# Side-chain substitutions in a minibinder for a Cereibacter chemotaxis protein

The target is a Cereibacter chemotaxis protein, possibly a single domain of it: MSGPQTTPLRVVLERLAVQLDRLAAMSGEIEEAVGHDIAAAGGRLGGGEILQSLDDLVQSLAGLTAYVGRLGQDMGMEPMVNIHDAVAAVRQRSLATALAGQECERVESGSADFF

The starting binder has 69 residues: DEFERKKNKMLKILKKYLSKEQYEELKSMMERLGEIIEFIGKVLKEINPELYEELMKGLVSVFEPFSPN

The site is a largely helical, hydrophobic surface with polar residues along its edges. The binder's second helix runs past target Ile30, Leu23 and Leu16 and meets the loop holding Arg91 and Gln92, while its third helix lies along the target from Ser53 to Tyr67.

All structures and effects on binding here are computed, not measured, and reflect how a predictive model judges the interface. Each design alters the parent sequence, the best binder so far.

## E54S

Binder Glu54 only grazes target Tyr67. What does a shorter polar side chain do here?

Predicted affinity is essentially unchanged, and the parent sequence stays. Ser54 hydrogen-bonds to Tyr67, and binder Glu38 forms a salt bridge with target Arg91, but these bring no net benefit.

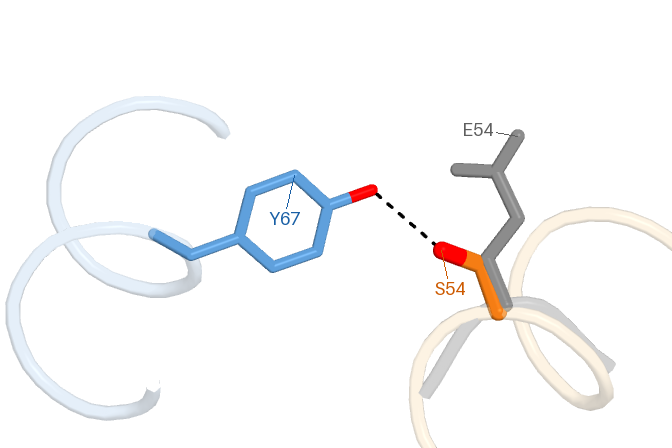
E54S beside target Tyr67, with the old side chain gray, the new one orange and target residues blue. Here and below, any dashes link polar atoms that lie close in one sampled model; a bond that most other predictions lack is treated as absent in the text.

## E54S + L55A

Binder Glu54 brushes target Tyr67, and Leu55 packs against it. What if both shrink?

This is a far poorer predicted binder, with no reliable placement on the target, and it is dropped. Since E54S alone is neutral, L55A is implicated: alanine probably leaves too little hydrophobic surface against the ring.

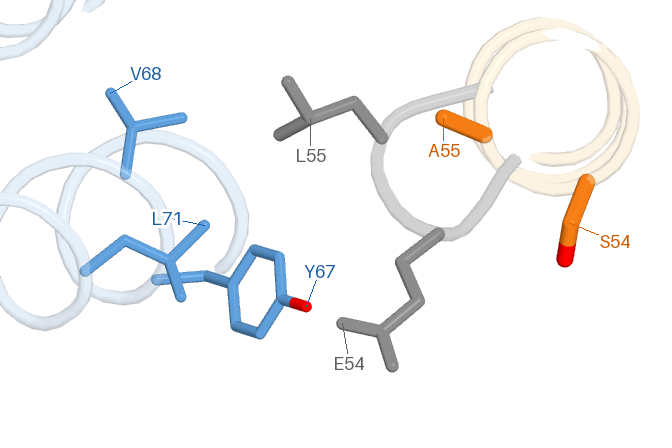
L55A and E54S near target Tyr67, Val68 and Leu71.

## E35S + G58I

Binder Glu35 lies against target Val90, Arg91 and Gln92, hydrogen-bonding to the loop's backbone and to Gln92. Gly58 hardly reaches target Leu64. How does this pair fare?

The calculation disfavors it, so the parent sequence stays. No dependable complex emerges. Serine may be too short to hold the loop, or isoleucine may crowd the third helix's interface.

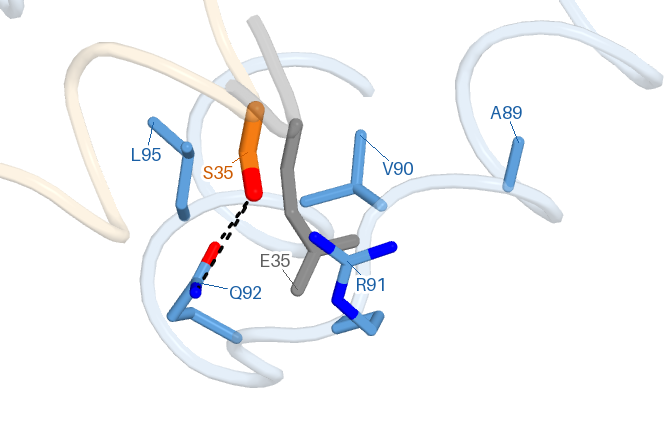
E35S beside target residues Ala89 to Gln92 and Leu95.

## R32I + I36Y

Binder Arg32 hydrogen-bonds to target Gln19, Gln92 and Ser94, though it sits near the like-charged Arg22. Ile36 contacts target Leu20 and Leu95. What follows from these substitutions?

Predicted affinity falls, and neither is kept. The binder docks differently, with Tyr36 against target Asp56, Leu57 and Ser60, and Ile32 just reaching Ser60. Lost hydrogen bonds or added bulk could each have dislodged it.

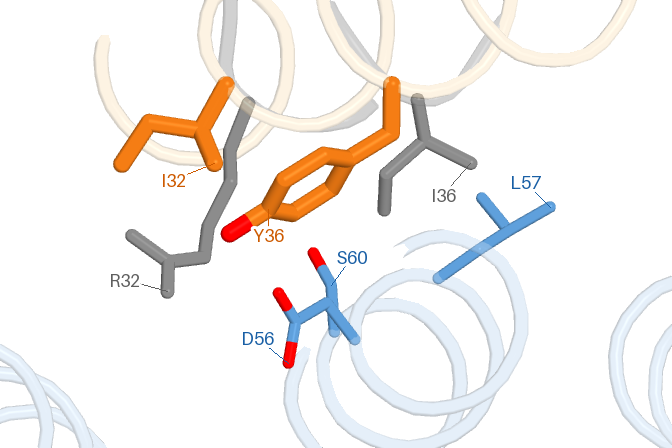
I36Y and R32I near target Asp56, Leu57 and Ser60, with the old binder laid onto the new pose.

## L14D + M29L

Binder Leu14 touches target Ile50, while Met29 nestles among target Leu23, Met26, Ser27 and Leu61. Does changing both matter?

The calculation finds little difference, and the parent sequence stands. Asp14 still touches Ile50, and Leu29 trades Leu61 for target Leu57. Leucine seems a reasonable stand-in for methionine, and position 14 looks tolerant.

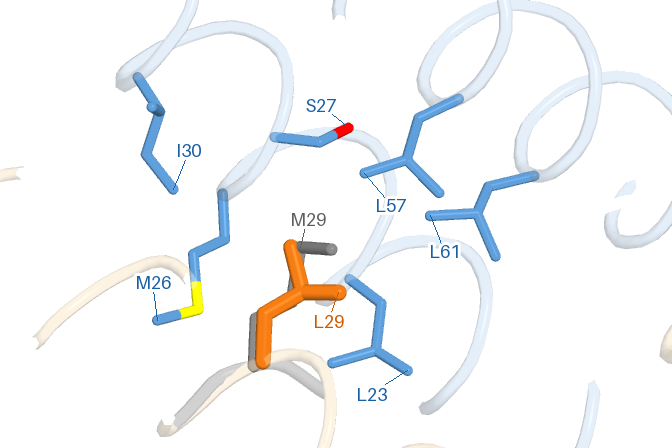
M29L among target Leu23, Met26, Ser27, Ile30, Leu57 and Leu61.

## L26Y + V62L

Binder Leu26 rests on target Ile30, and Val62 on target Leu57 and Ser60. What happens when both grow?

Predicted affinity rises, and this becomes the parent sequence. Tyr26 extends to target Leu54 and Leu57, while Leu62 adds target Leu61. Either could help by covering more hydrophobic surface, and leucine also suits a helix better than valine.

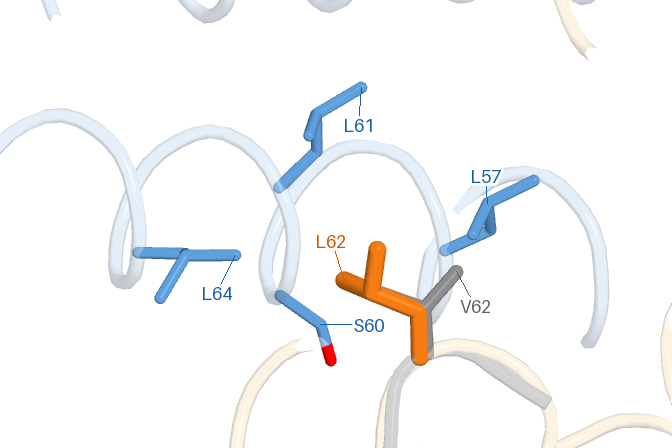
V62L near target Leu57, Ser60, Leu61 and Leu64.

## Y26F + I40F

Binder Tyr26 contacts target Ile30, Leu54 and Leu57, and Ile40 contacts target Leu16. How does phenylalanine do at both positions?

The design is expected to be a weaker binder and is set aside. Phe26 loses Leu54, while Phe40 finds no partner beyond Leu16. The ring at 40 may fit awkwardly, but the two effects cannot be separated.

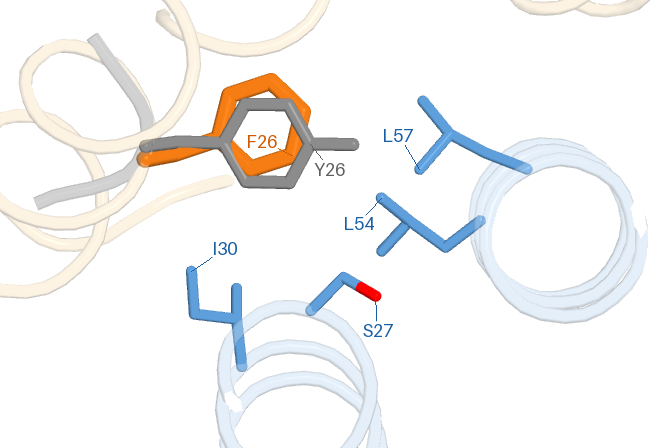
Y26F near target Ser27, Ile30, Leu54 and Leu57.

## E54A + L62F

In the current parent sequence, Glu54 hydrogen-bonds to target Tyr67, and Leu62 meets target Leu57, Ser60 and Leu61. What comes of shrinking one and enlarging the other?

Predicted affinity drops, so neither is retained. Ala54 cannot make the hydrogen bond, Phe62 keeps only Ser60, and binder Pro65 loses its hold on target Ser53. The ring may displace the third helix, though E54A could contribute too.

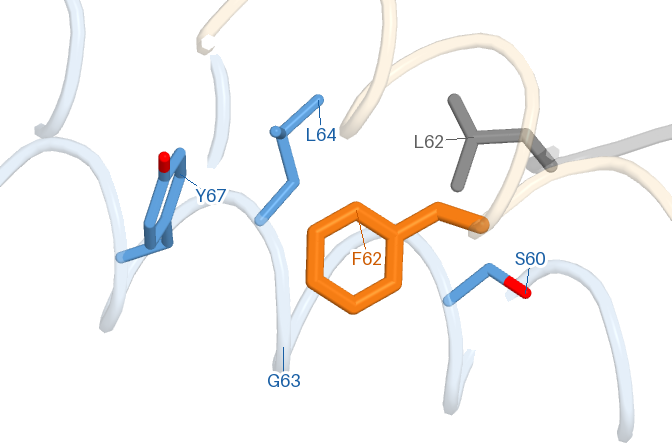
L62F near target Ser60, Gly63, Leu64 and Tyr67, with the old binder laid onto the new pose.

## L51W

Binder Leu51 lightly touches target Leu71 and Met75. What does a much larger side chain do?

It makes a poorer predicted binder and is not kept. Trp51 packs against both residues, but binder Glu35 loses a hydrogen bond to target Gln92, and binder Phe66 leaves target Leu57. The local gain may come at the cost of fit elsewhere.

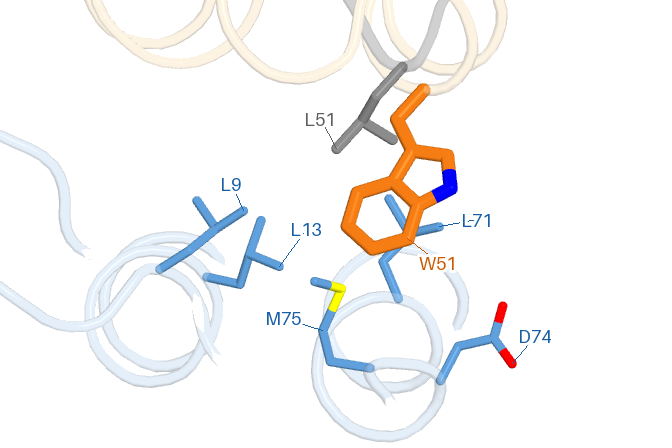
L51W among target Leu9, Leu13, Leu71, Asp74 and Met75.

## R32S + P65M

Binder Arg32 lies along target Leu23 and Leu95 and hydrogen-bonds to Gln92 and Ser94. Pro65 contacts target Ser53 and Asp56. What is the effect of replacing both?

Predicted affinity falls sharply, and the parent sequence remains. Ser32 retains only a hydrogen bond to Gln92. Met65 keeps the backbone bond to Ser53 but now packs against Asp56 and target Ser60. Losing arginine's reach is a plausible cause, as is losing proline's rigidity.

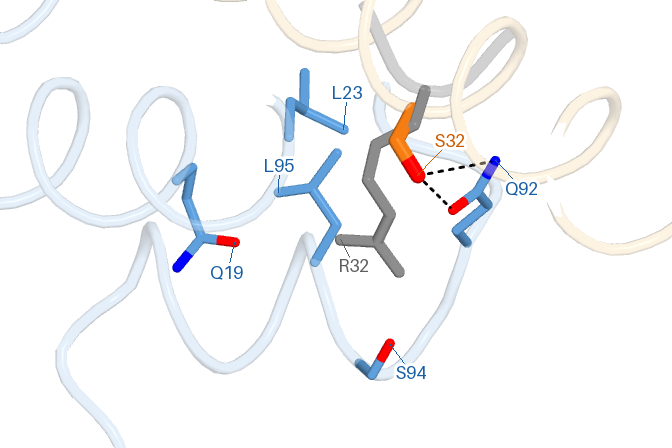
R32S near target Gln19, Leu23, Gln92, Ser94 and Leu95.

## M29F

Binder Met29 sits against target Leu23, Met26 and Ser27. How does an aromatic ring compare?

The calculation disfavors it, and methionine stays. Phe29 keeps those partners and adds target Leu57 and Leu61, so the contacts do not explain the decline. This spot may prefer a flexible, nonaromatic side chain.

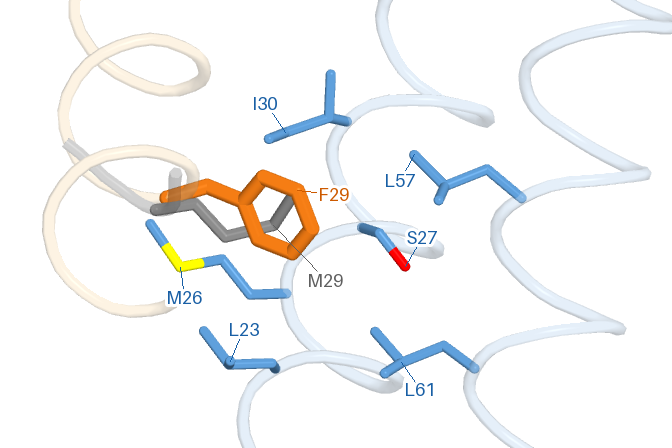
M29F among target Leu23, Met26, Ser27, Ile30, Leu57 and Leu61.

## E35A + I47W

Binder Glu35 hydrogen-bonds to the target loop at Arg91 and Gln92, and Ile47 touches target Val81. What results from this pair?

A weaker binder is expected, and the design is discarded. Trp47 adds target Leu9 and Pro79, but Ala35 scarcely reaches the loop. Binder Arg32 also loses its bond to Gln92, and Glu38 its salt bridge to Arg91, suggesting that the polar network loosens.

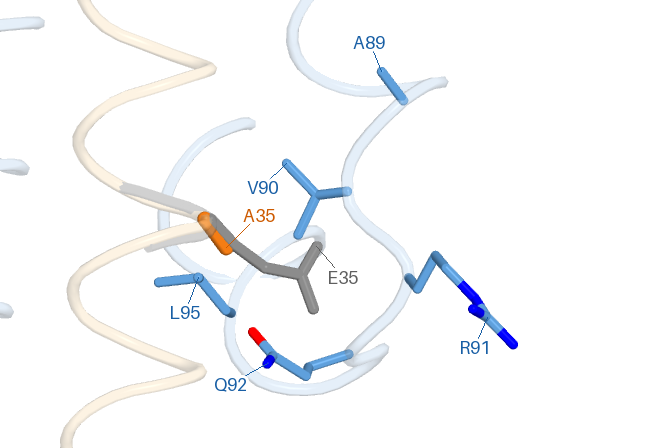
E35A beside target residues Ala89 to Gln92 and Leu95.

## F39M

Binder Phe39 is surrounded by target Val12, Leu16, Ile83, Ala86, Val87 and Leu99. How does another hydrophobic residue fare there?

Predicted affinity plunges, and phenylalanine stays. The binder can no longer be placed with confidence. Methionine probably cannot fill this pocket as a broad, rigid ring does.

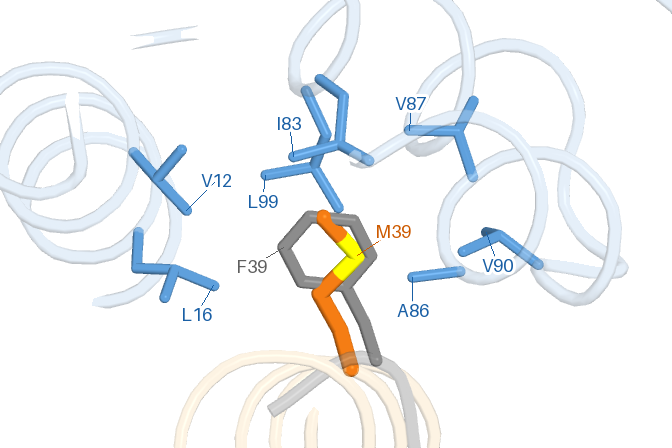
F39M among target Val12, Leu16, Ile83, Ala86, Val87, Val90 and Leu99.

## K6E + Y26L

Binder Lys6 has no consistent target contact, while Tyr26 touches target Ile30, Leu54 and Leu57. What if the charge at 6 is reversed and leucine returns at 26?

This is a better predicted binder and becomes the parent sequence. Glu6 also stays clear of the target and Leu26 keeps only Ile30, so contacts do not account for the gain. Glu6 might stabilize the lysine-rich first helix. Tyr26 appears dispensable, which hints that V62L drove the earlier gain.

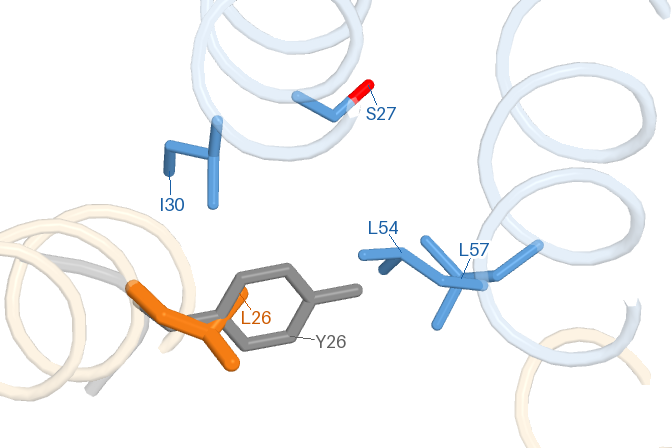
Y26L near target Ser27, Ile30, Leu54 and Leu57.

## L18W + E35K

Binder Leu18, in a loop, rests on target Val34, and Glu35 bonds to the target backbone at Arg91 and Gln92. How are these substitutions received?

The calculation strongly disfavors them and yields no trustworthy complex, so both are dropped. Lysine cannot accept hydrogen bonds as glutamate does and brings positive charge near Arg91, although tryptophan's bulk may also interfere.

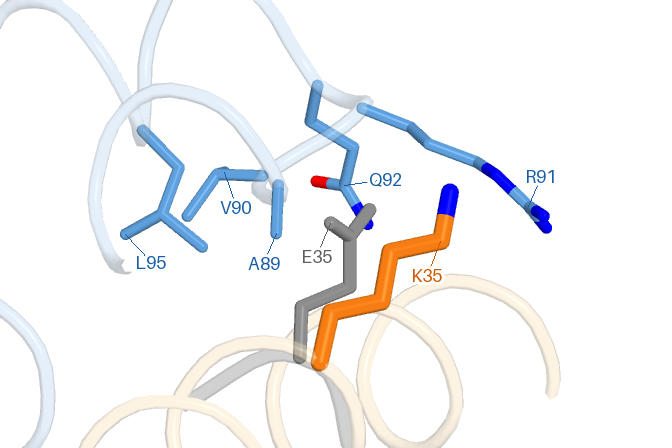
E35K near target residues Ala89 to Gln92 and Leu95, with the variant laid onto the earlier design's pose.

## I47K + F63W

Binder Ile47 contacts target Val81, while Phe63 has no steady partner on the target. What do lysine and tryptophan do here?

The design is expected to be a much weaker binder and goes no further. Neither new residue holds a target contact, and binder Leu44 loses target Leu9. A charge may be unwelcome on this hydrophobic patch, or Trp63 may disturb the binder's own packing.

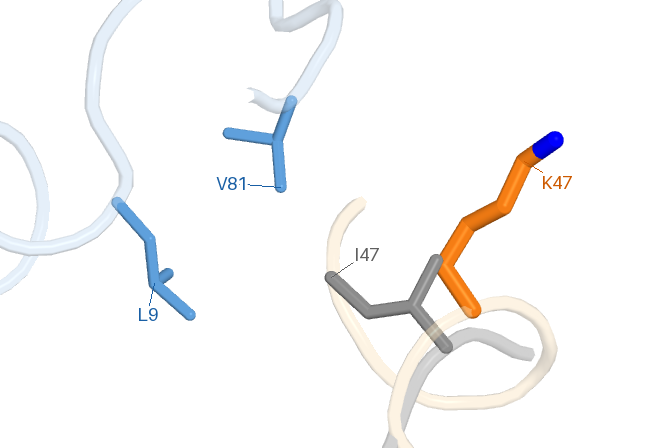
I47K near target Leu9 and Val81.

## E54K + L62I

Binder Glu54 packs against and hydrogen-bonds to target Tyr67, and Leu62 touches target Ser60 and Leu61. What follows from a charge reversal and a shift in branching?

Predicted affinity declines, leaving the parent sequence in place. Lys54 only skims Tyr67, and Ile62 loses Leu61. Like valine, isoleucine branches near the backbone and may lack leucine's reach, but either substitution could be responsible.

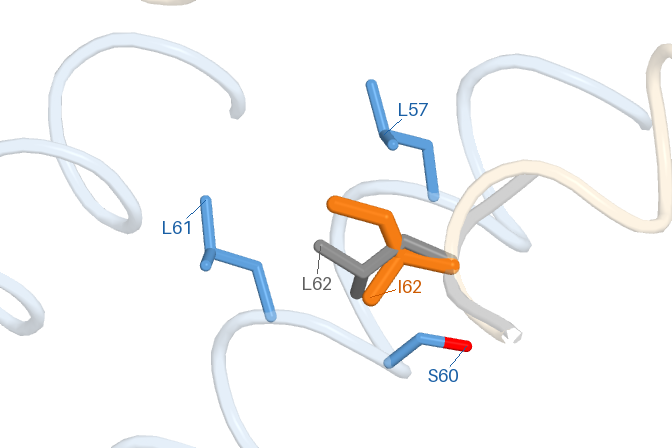
L62I near target Leu57, Ser60 and Leu61.

## L59F

Binder Leu59 lies against target Leu64. What does a ring do in its place?

Predicted affinity rises, and the substitution is kept. Phe59 holds Leu64 and also reaches target Leu20, while binder Leu62 gains Leu64. The ring probably fills spare hydrophobic space between target helices.

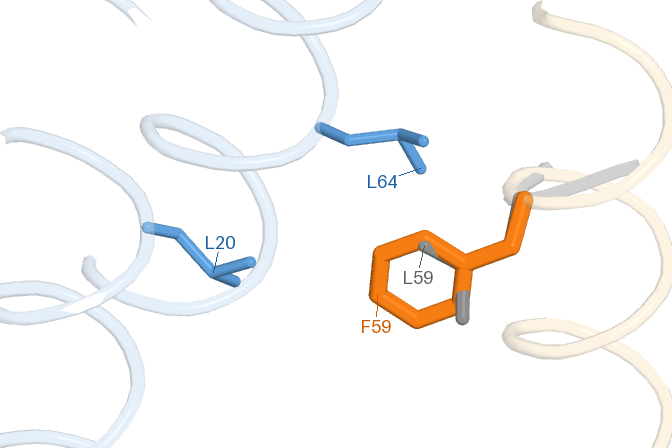
L59F near target Leu20 and Leu64.

## K6E + L59F + V62L

The best design overall carries these substitutions. It is a far better predicted binder than the starting sequence, with a confidently modelled interface.

Its sequence is: DEFEREKNKMLKILKKYLSKEQYEELKSMMERLGEIIEFIGKVLKEINPELYEELMKGFVSLFEPFSPN

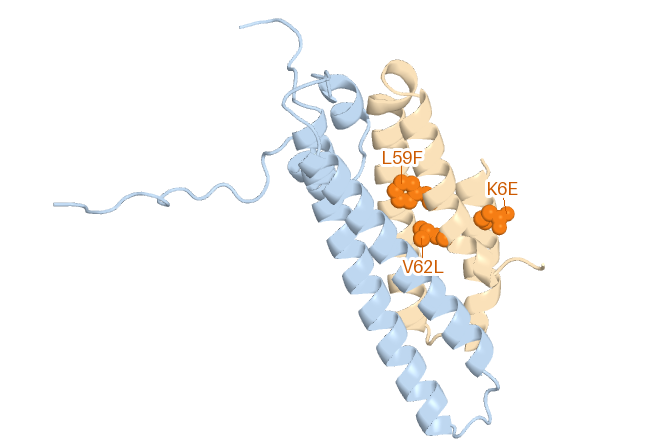
The final complex, with the target pale blue, the binder pale orange and side chains that differ from the start as orange spheres.

## What the target wants from a binder

The predictions favor a well-fitted hydrophobic face. The clearest evidence supports binder Phe39 in the pocket around target Leu16 and Val87, Leu55 against target Tyr67, and Phe59 between target Leu20 and Leu64. Binder position 29 prefers methionine or, apparently, leucine. Paired substitutions point less firmly to Leu62 beside target Leu61 and a hydrophobic residue at 47 against target Val81.

At the polar edge, the calculation favors keeping binder Arg32 and Glu35, whose long side chains hydrogen-bond around target Gln92. Every design replacing either is a poorer predicted binder, though each carries a second substitution. Binder position 54 accepts glutamate or serine, both able to bond to target Tyr67.

The predictions argue against trimming binder positions 39 and 55, and against Phe29 and Trp51, which add contacts yet lower predicted affinity. Extra bulk seems to help only where it fits without unsettling the rest of the interface.